The target was the thiol reductase thioredoxin of Ligilactobacillus salivarius: MYNYFRNYQYKKRIKKCEKLKEISIHQFKDLLNNEKKEFVLLGRPNCIYCRKYLPKIISSLEKNNISAYYLNVEEIPVEEGKEMFDKIKIEWLPSLIWIRSKNKVEILNTYSSSSAISLWLKGTLQLK

The starting nanobody, numbered sequentially along its chain, was: QVQLVESGGGLVQAGGSLRLSCAASGFTFNIHQMAWYRQAPGKEREWVAAIDVATDSTRYADSVKGRFTISRDNAKNTVYLQMNSLKPEDTAVYYCNVVVFPGGLLYVDYWGQGTQVTVSA

Backbone model:
């Protein structure tokens, strides 16, 4: 019915990546409220674009020695997350974001080239 | 064309019951979630209850837990809200909400026009 094998491979790739640490919606809300200047990758296993672009994103994090959190939005009840994602203007997946201040984020176009992603990561980290 | 049609609202005395229905049609993507929201005059729209279509898992706002039950008819794409032990504080326009996951979008949702529920003391 749905792509169980591809979803499993996606989840396994997240878990094996030392540069990604999976967090809950509660932990993500804490990051926003406490204005923690961190990178967060948002995705879901049932998103073909998340599965397609994850290897590029992981490679960019590893090559630049930059860590990020991972938030699986598929497991978040819509009523708990939608208002927050609307407020910080997350519309597309996958999204790699930088928490700038309370409820304000910078969003990377993850469909960009690997070099554009690397420039964004390094430039944004300098603002920490 | 997408349609959400609510029905079942009305006037009821405190302690009474009502059953709301919302018939969903015209969707080209699989529905992920069906939900009820409400909006009282002068207040923000608030979530009441939700049901996940794949699992039939249900969730409720604390203010209605134990009094309201969300359910659905799989064959008809219809969601219900059984409201028991109604209070004047439940007075609101009740809205049906349907969420789909199309492609790479985070959420796409649709809203009904609403049905009035009035609970008199």
């Amino acid at each position: 019915m749905y792509n169980y094998f591809r979803n499993y491979q996606y989840k396994k790739r997240i878990k094996k990546c030392e540069k990604l640490k999976e967090i809950s919606i509660h932990q993500f809300k804490d990051l926003l409220n406490n204005e923690k200047k961190e990178f967060v990758l948002l995705g879901r296993p049932n998103c073909i674009y998340c599965r397609k672009y994850l290897p590029k994103i992981i490679s960019s994090l590893e090559k630049n020695n930059i860590s990020a959190y991972y938030l699986n939005v598929e497991e978040i009840p819509v009523e708990e997350g939608k208002e927050m994602f609307d407020k910080i203007k997350i519309e597309w997946l996958p999204s790699l974001i930088w928490i700038r201040s309370k409820n304000k984020v910078e969003i990377l176009n993850t469909y960009s080239s690997s070099s554009a992603i690397s420039l964004w990561l390094k430039g944004t980290l300098q603002l920490k | 064309q997408v349609q959400l049609v609510e029905s079942g609202g009305g006037l009821v005395q405190a302690g009474g019951s009502l059953r709301l229905s919302c018939a969903a049609s015209g969707f080209t993507f699989n529905i992920h979630q069906m939900a009820w929201y409400r909006q009282a005059p002068g207040k923000e729209r608030e979530w009441v209850a939700a049901i996940d279509v794949a699992t039939d898992s249900t969730r409720y706002a604390d203010s209605v837990k134990g009094r309201f039950t969300i359910s659905r008819d799989n064959a008809k794409n219809t969601v219900y809200l059984q409201m028991n032990s109604l209070k004047p504080e439940d007075t609101a326009v009740y809205y049906c909400n349907v969420v789909v996951f199309p492609g790479g979008l985070l959420y796409v949702d649709y809203w009904g026009q609403g049905t009035q529920v009035t609970v008199s003391a």

All structures and binding effects described here came from computation rather than measurement.

The first round changed glycine 103 to arginine in the binder's CDR3, and predicted affinity seemed the same as for the starting design, the initial baseline. Gly103 had grazed the target's Arg44, Cys47 and Tyr49, while the arginine only brushed Tyr49. The long side chain apparently found nothing to hold, and it was not kept.

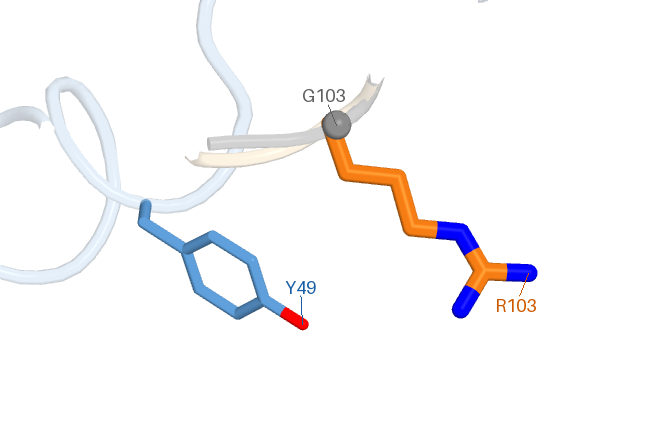
Glycine 103 to arginine beside the target's Tyr49, with the old residue gray, the new one orange and the target blue. Dashes in these pictures mark polar contacts in a single prediction; the text goes by what most predictions agree on, which may be fewer bonds.

Modeling suggested that, on changing tyrosine 107 to arginine, also in CDR3, the binder lost much of its affinity. The tyrosine had rested against the target's Val78 and Lys82, and the variant had no reliable placement. Trading an aromatic ring for a positive charge probably suited neither the greasy valine nor the lysine.

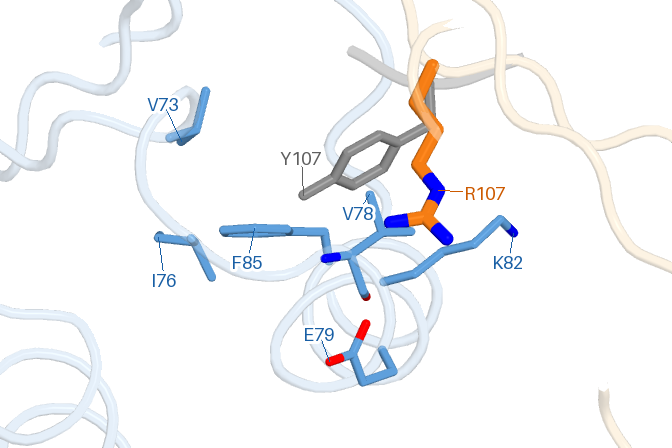
Tyrosine 107 to arginine, overlaid on the baseline pose, near the target's Val78, Lys82 and Phe85.

Computationally, the binder carrying tyrosine 107 to isoleucine bound less well than the baseline. It too lacked a convincing pose. Hydrophobicity alone was evidently not enough, perhaps because a short, branched side chain could not cover Val78 and Lys82 as the ring had.

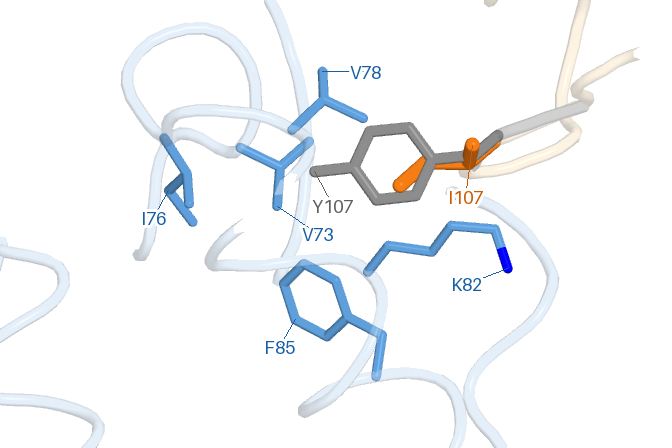
Tyrosine 107 to isoleucine, with the target's Val78, Lys82 and Phe85.

With glycine 104 to leucine in CDR3, predicted engagement likely remained steady. The main-chain hydrogen bond to the backbone of the target's Leu93 survived, and the leucine added packing against Tyr49 and Trp92. Those extra contacts brought no evident benefit, so the glycine stayed.

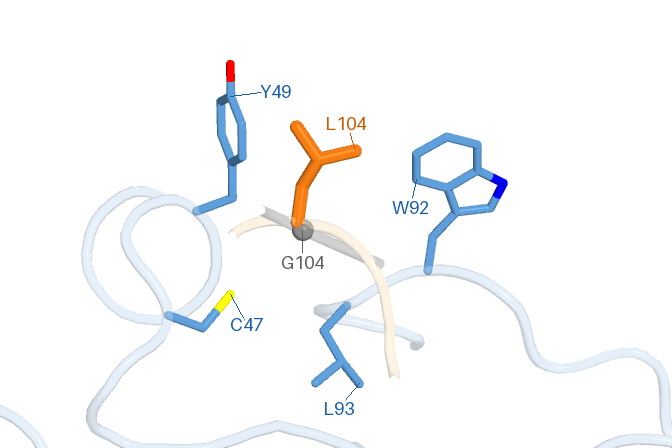
Glycine 104 to leucine among the target's Tyr49, Trp92 and Leu93.

The tyrosine 107 to threonine variant seemed to have far lower predicted affinity than the baseline. No dependable pose replaced the packing on Val78 and Lys82. Threonine is small and partly polar, and its hydroxyl was apparently no substitute for a broad aromatic face.

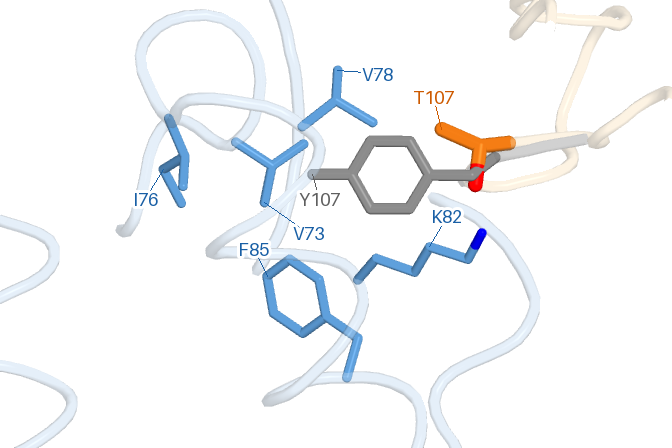
Tyrosine 107 to threonine, with the target's Val73, Val78 and Lys82.

On changing aspartate 109 to glutamate in CDR3, modeling suggested that the binder gained affinity. The aspartate had already formed a salt bridge with the target's Lys82; glutamate preserved it and also packed against the lysine. The extra methylene plausibly let the two side chains meet more comfortably. This variant became the baseline.

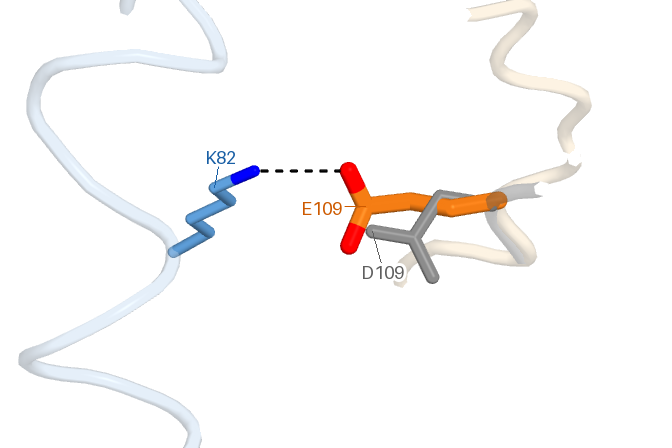
Aspartate 109 to glutamate beside the target's Lys82.

The binder carrying arginine 59 to tyrosine in CDR2 was computed to bind far less well than the new baseline. Arg59 had lain against the target's Pro77 and formed a salt bridge with Glu79. A tyrosine might pack on a proline but cannot balance a carboxylate's charge, which may be why the variant found no settled position.

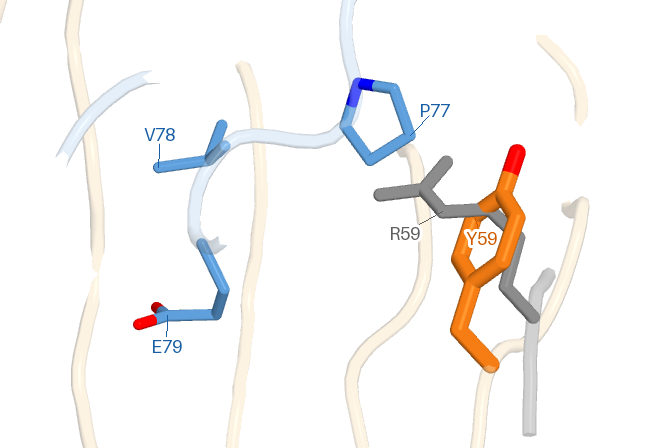
Arginine 59 to tyrosine near the target's Pro77, Val78 and Glu79.

After glutamine 33 to arginine in CDR1, predicted engagement faded sharply. Gln33 had packed on the target's Val78, and the variant could not be placed with confidence. Although acidic residues lay nearby on the target, a bulky, charged group was probably hard to accommodate so close to the valine.

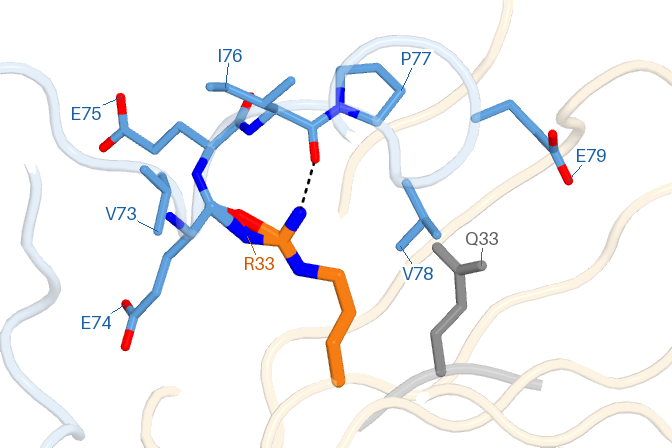
Glutamine 33 to arginine, with the target's Glu74, Val78 and Glu79.

With tyrosine 107 to tryptophan, predicted affinity appeared higher than the baseline's. The indole retained the contacts with Val78 and Lys82 and extended to the target's Gly81 and Phe85, although the binder's Leu106 lost a backbone hydrogen bond to Arg44. Together with the other substitutions here, this suggested that the helical surface rewarded a large, flat aromatic. Trp107 joined Glu109 in the baseline.

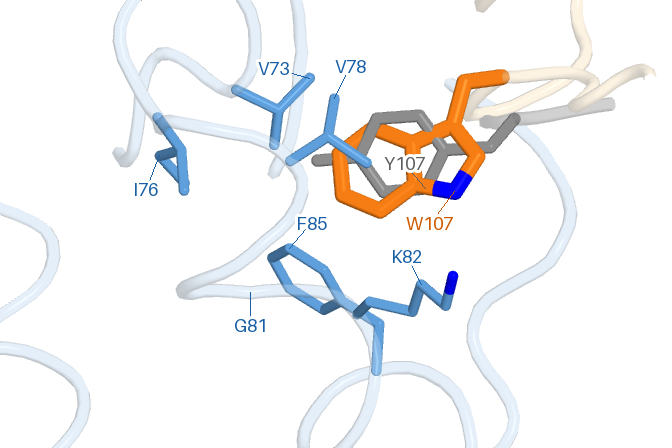
Tyrosine 107 to tryptophan against the target's Val78, Gly81, Lys82 and Phe85.

Modeling indicated that changing glutamine 33 to glutamate cost the binder affinity. In this baseline, Gln33 both packed on Val78 and hydrogen-bonded to its backbone. Glutamate kept the packing but lost the bond, and put a negative charge near the target's Glu79; recovery of the Leu106 bond to Arg44 did not compensate. Since arginine had also fared poorly, the site seemed to prefer a neutral amide.

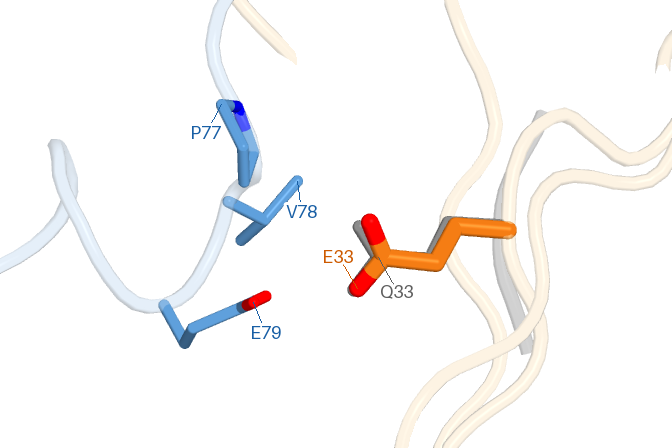
Glutamine 33 to glutamate beside the target's Val78 and Glu79.

Computationally, the binder with alanine 50 to lysine in CDR2 compared very unfavorably with the baseline. Ala50 had only skimmed the target's Glu79, so a lysine might have paired with it, but no trustworthy pose emerged. There may have been too little room for a long side chain.

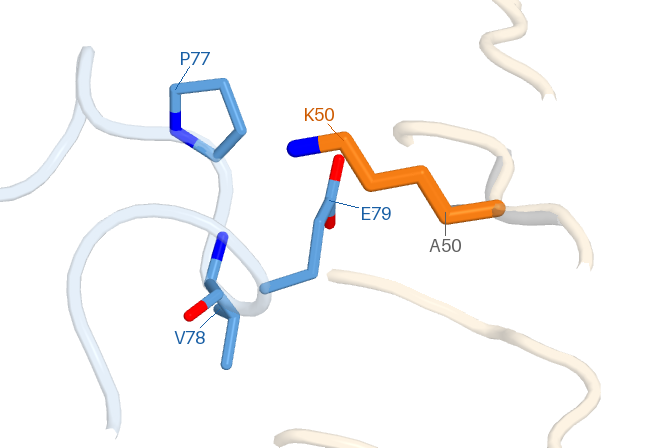
Alanine 50 to lysine, overlaid on the baseline pose, near the target's Pro77, Val78 and Glu79.

Valine 99 to lysine in CDR3 greatly weakened predicted engagement. Val99 had made a nonpolar contact with the target's Val78, and the variant's placement was uncertain. Burying a charge against that valine would be costly, a likely reason for the loss.

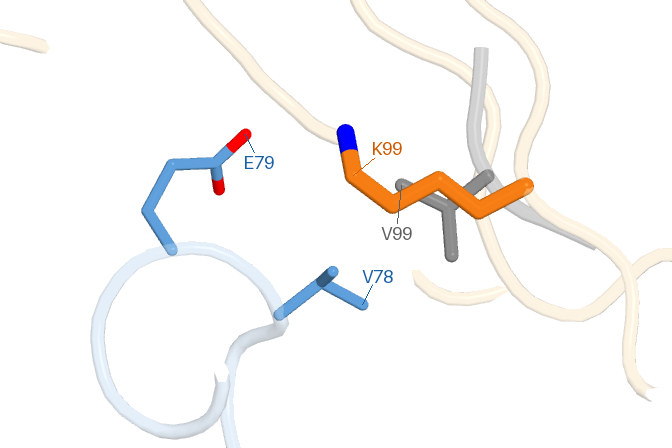
Valine 99 to lysine next to the target's Val78 and Glu79.

The proline 102 to glutamate variant, another CDR3 change, seemed to match the baseline in predicted affinity. Like the proline, the glutamate made only glancing contact with the target's Arg44, forming no salt bridge despite the opposite charges. Elsewhere, the binder's framework Tyr37 lost a hydrogen bond to Lys82. The proline was retained.

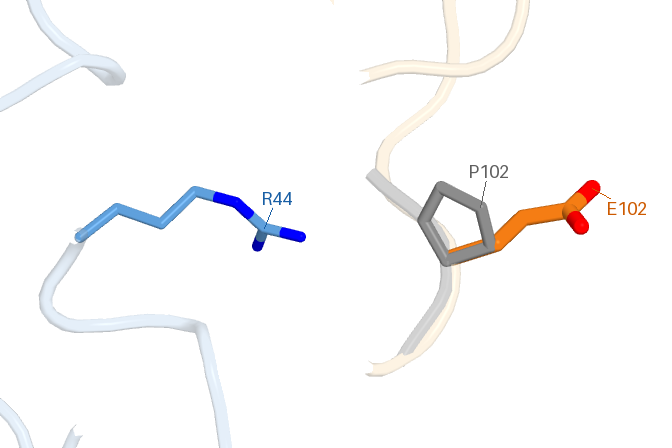
Proline 102 to glutamate near the target's Arg44.

When arginine 59 to tyrosine, valine 99 to alanine and leucine 106 to asparagine were combined, modeling suggested a large loss of affinity. No credible pose remained. Leu106, in CDR3, had nestled against the target's Val73, Phe85, Glu91 and Leu93, a mostly nonpolar setting ill suited to asparagine, and alanine offered Val78 less surface. However, Tyr59 had been very damaging alone, so the cost of the other mutations could not be separated.

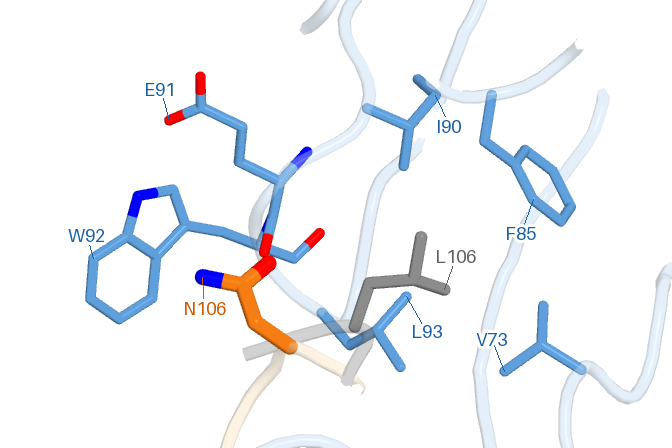
Leucine 106 to asparagine, overlaid on the baseline pose, among the target's Val73, Phe85, Glu91 and Leu93.

The binder carrying arginine 59 to tyrosine, phenylalanine 101 to tyrosine and glycine 103 to serine was computed to bind much less well than the baseline. In CDR3, Phe101 had packed on the target's Arg44 and Glu74, and the Gly103 backbone had hydrogen-bonded to Arg44. The variant had no well-defined pose, but losing the salt bridge from Arg59 could account for that, leaving the CDR3 mutations unjudged.

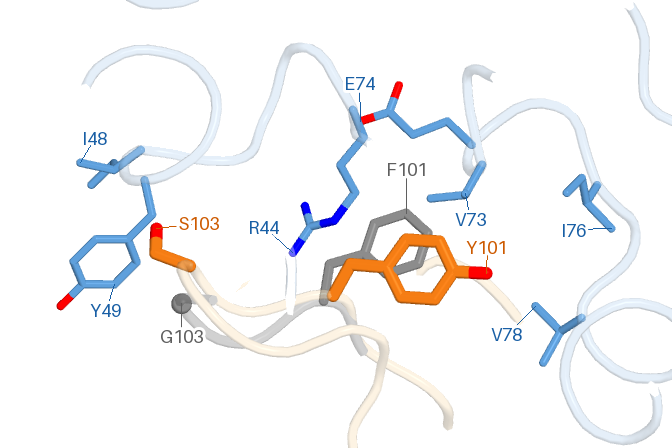
Phenylalanine 101 to tyrosine and glycine 103 to serine near the target's Arg44, Tyr49 and Glu74.

With aspartate 56 to glycine, phenylalanine 101 to alanine and glycine 103 to serine together, predicted engagement strengthened. Position 56, in CDR2, had no lasting target contact either way. Ala101 gave up the ring's packing but hydrogen-bonded to Arg44 through its backbone, as Pro102 and Leu106 now did too. Ser103 traded the glycine's bond to Arg44 for one to the backbone of the target's Ile48, and packed on Ile48 and Tyr49. The Tyr37 bond to Lys82 and the Leu106 packing on Leu93 were lost. Removing the ring may have let the loop settle around Arg44, though no single mutation could be credited. All three entered the baseline.

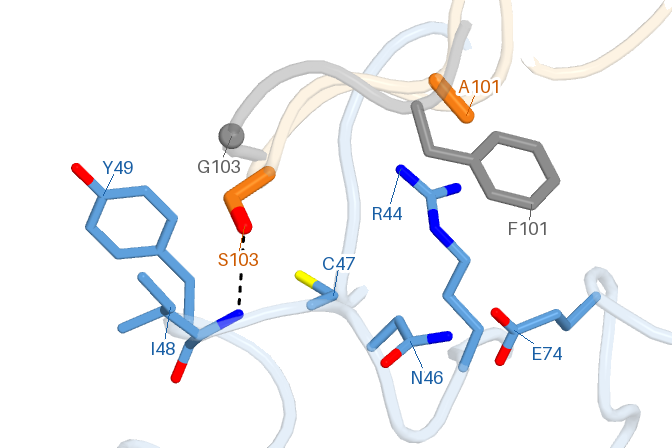
Phenylalanine 101 to alanine and glycine 103 to serine, with the target's Arg44, Ile48 and Tyr49.

Combining phenylalanine 29 to aspartate, glycine 56 to aspartate and leucine 105 to isoleucine seemingly left predicted affinity unchanged. Neither position 29, in CDR1, nor position 56 made consistent contact with the target. In CDR3, Ile105 reproduced the leucine's backbone bond to Arg44 and its packing on Trp92. Leu106 regained Leu93, while Glu109 came near the target's like-charged Asp86. Restoring Asp56 without evident cost hinted that the previous gain had come from CDR3. The baseline stood.

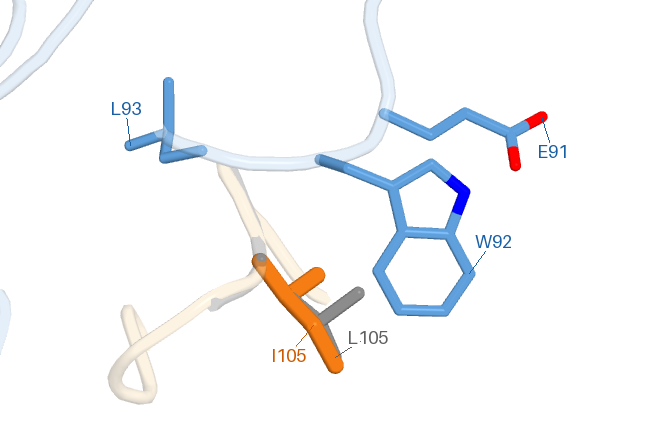
Leucine 105 to isoleucine beside the target's Glu91, Trp92 and Leu93.

Modeling suggested that, with glycine 104 to glutamate, leucine 105 to tryptophan and leucine 106 to arginine, the binder lost a great deal of affinity. This stretch had made backbone hydrogen bonds to Leu93, Arg44 and Glu91, and the variant could not be reliably positioned. Placing arginine where Leu106 had met the target's Val73, Phe85 and Ile90 was a plausible cause, although the added charge and bulk beside it may have contributed.

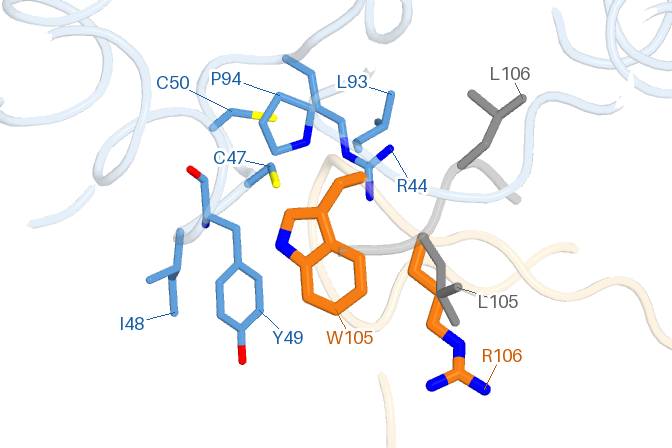
Leucine 105 to tryptophan and leucine 106 to arginine, overlaid on the baseline pose, near the target's Arg44, Tyr49 and Leu93.

The best design overall carried Gly56, Ala101, Ser103, Trp107 and Glu109. It was predicted to bind far better than the starting nanobody, with moderate confidence in the modeled interface.

Its sequence was: QVQLVESGGGLVQAGGSLRLSCAASGFTFNIHQMAWYRQAPGKEREWVAAIDVATGSTRYADSVKGRFTISRDNAKNTVYLQMNSLKPEDTAVYYCNVVVAPSGLLWVEYWGQGTQVTVSA

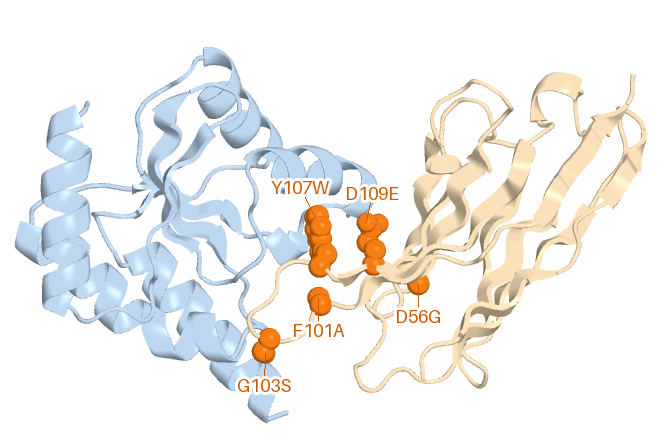
The final complex, with the target pale blue, the binder pale orange and the side chains that differ from the start as orange spheres.

Overall, the predictions favored a binder that covered the target's helical patch from Val78 to Phe85 with a large aromatic at 107, ideally tryptophan, and met the flanking charges with Arg59 for Glu79 and Glu109 for Lys82. Around Val78 they preferred neutral Gln33 and nonpolar Val99, with a small residue nearby at 50. The target's loops were held largely by the CDR3 backbone, through hydrogen bonds to Arg44, Glu91 and Leu93. There, the favored arrangement had small side chains at 101 and 103, an aliphatic residue at 105 against Trp92, and leucine at 106 against Val73, Phe85 and Ile90, although support for these came only from combined mutations. The predictions argued against shrinking residue 107, giving up the Arg59 salt bridge, or introducing charge at 33, 50, 99 or 107, even where an opposite charge on the target lay close by.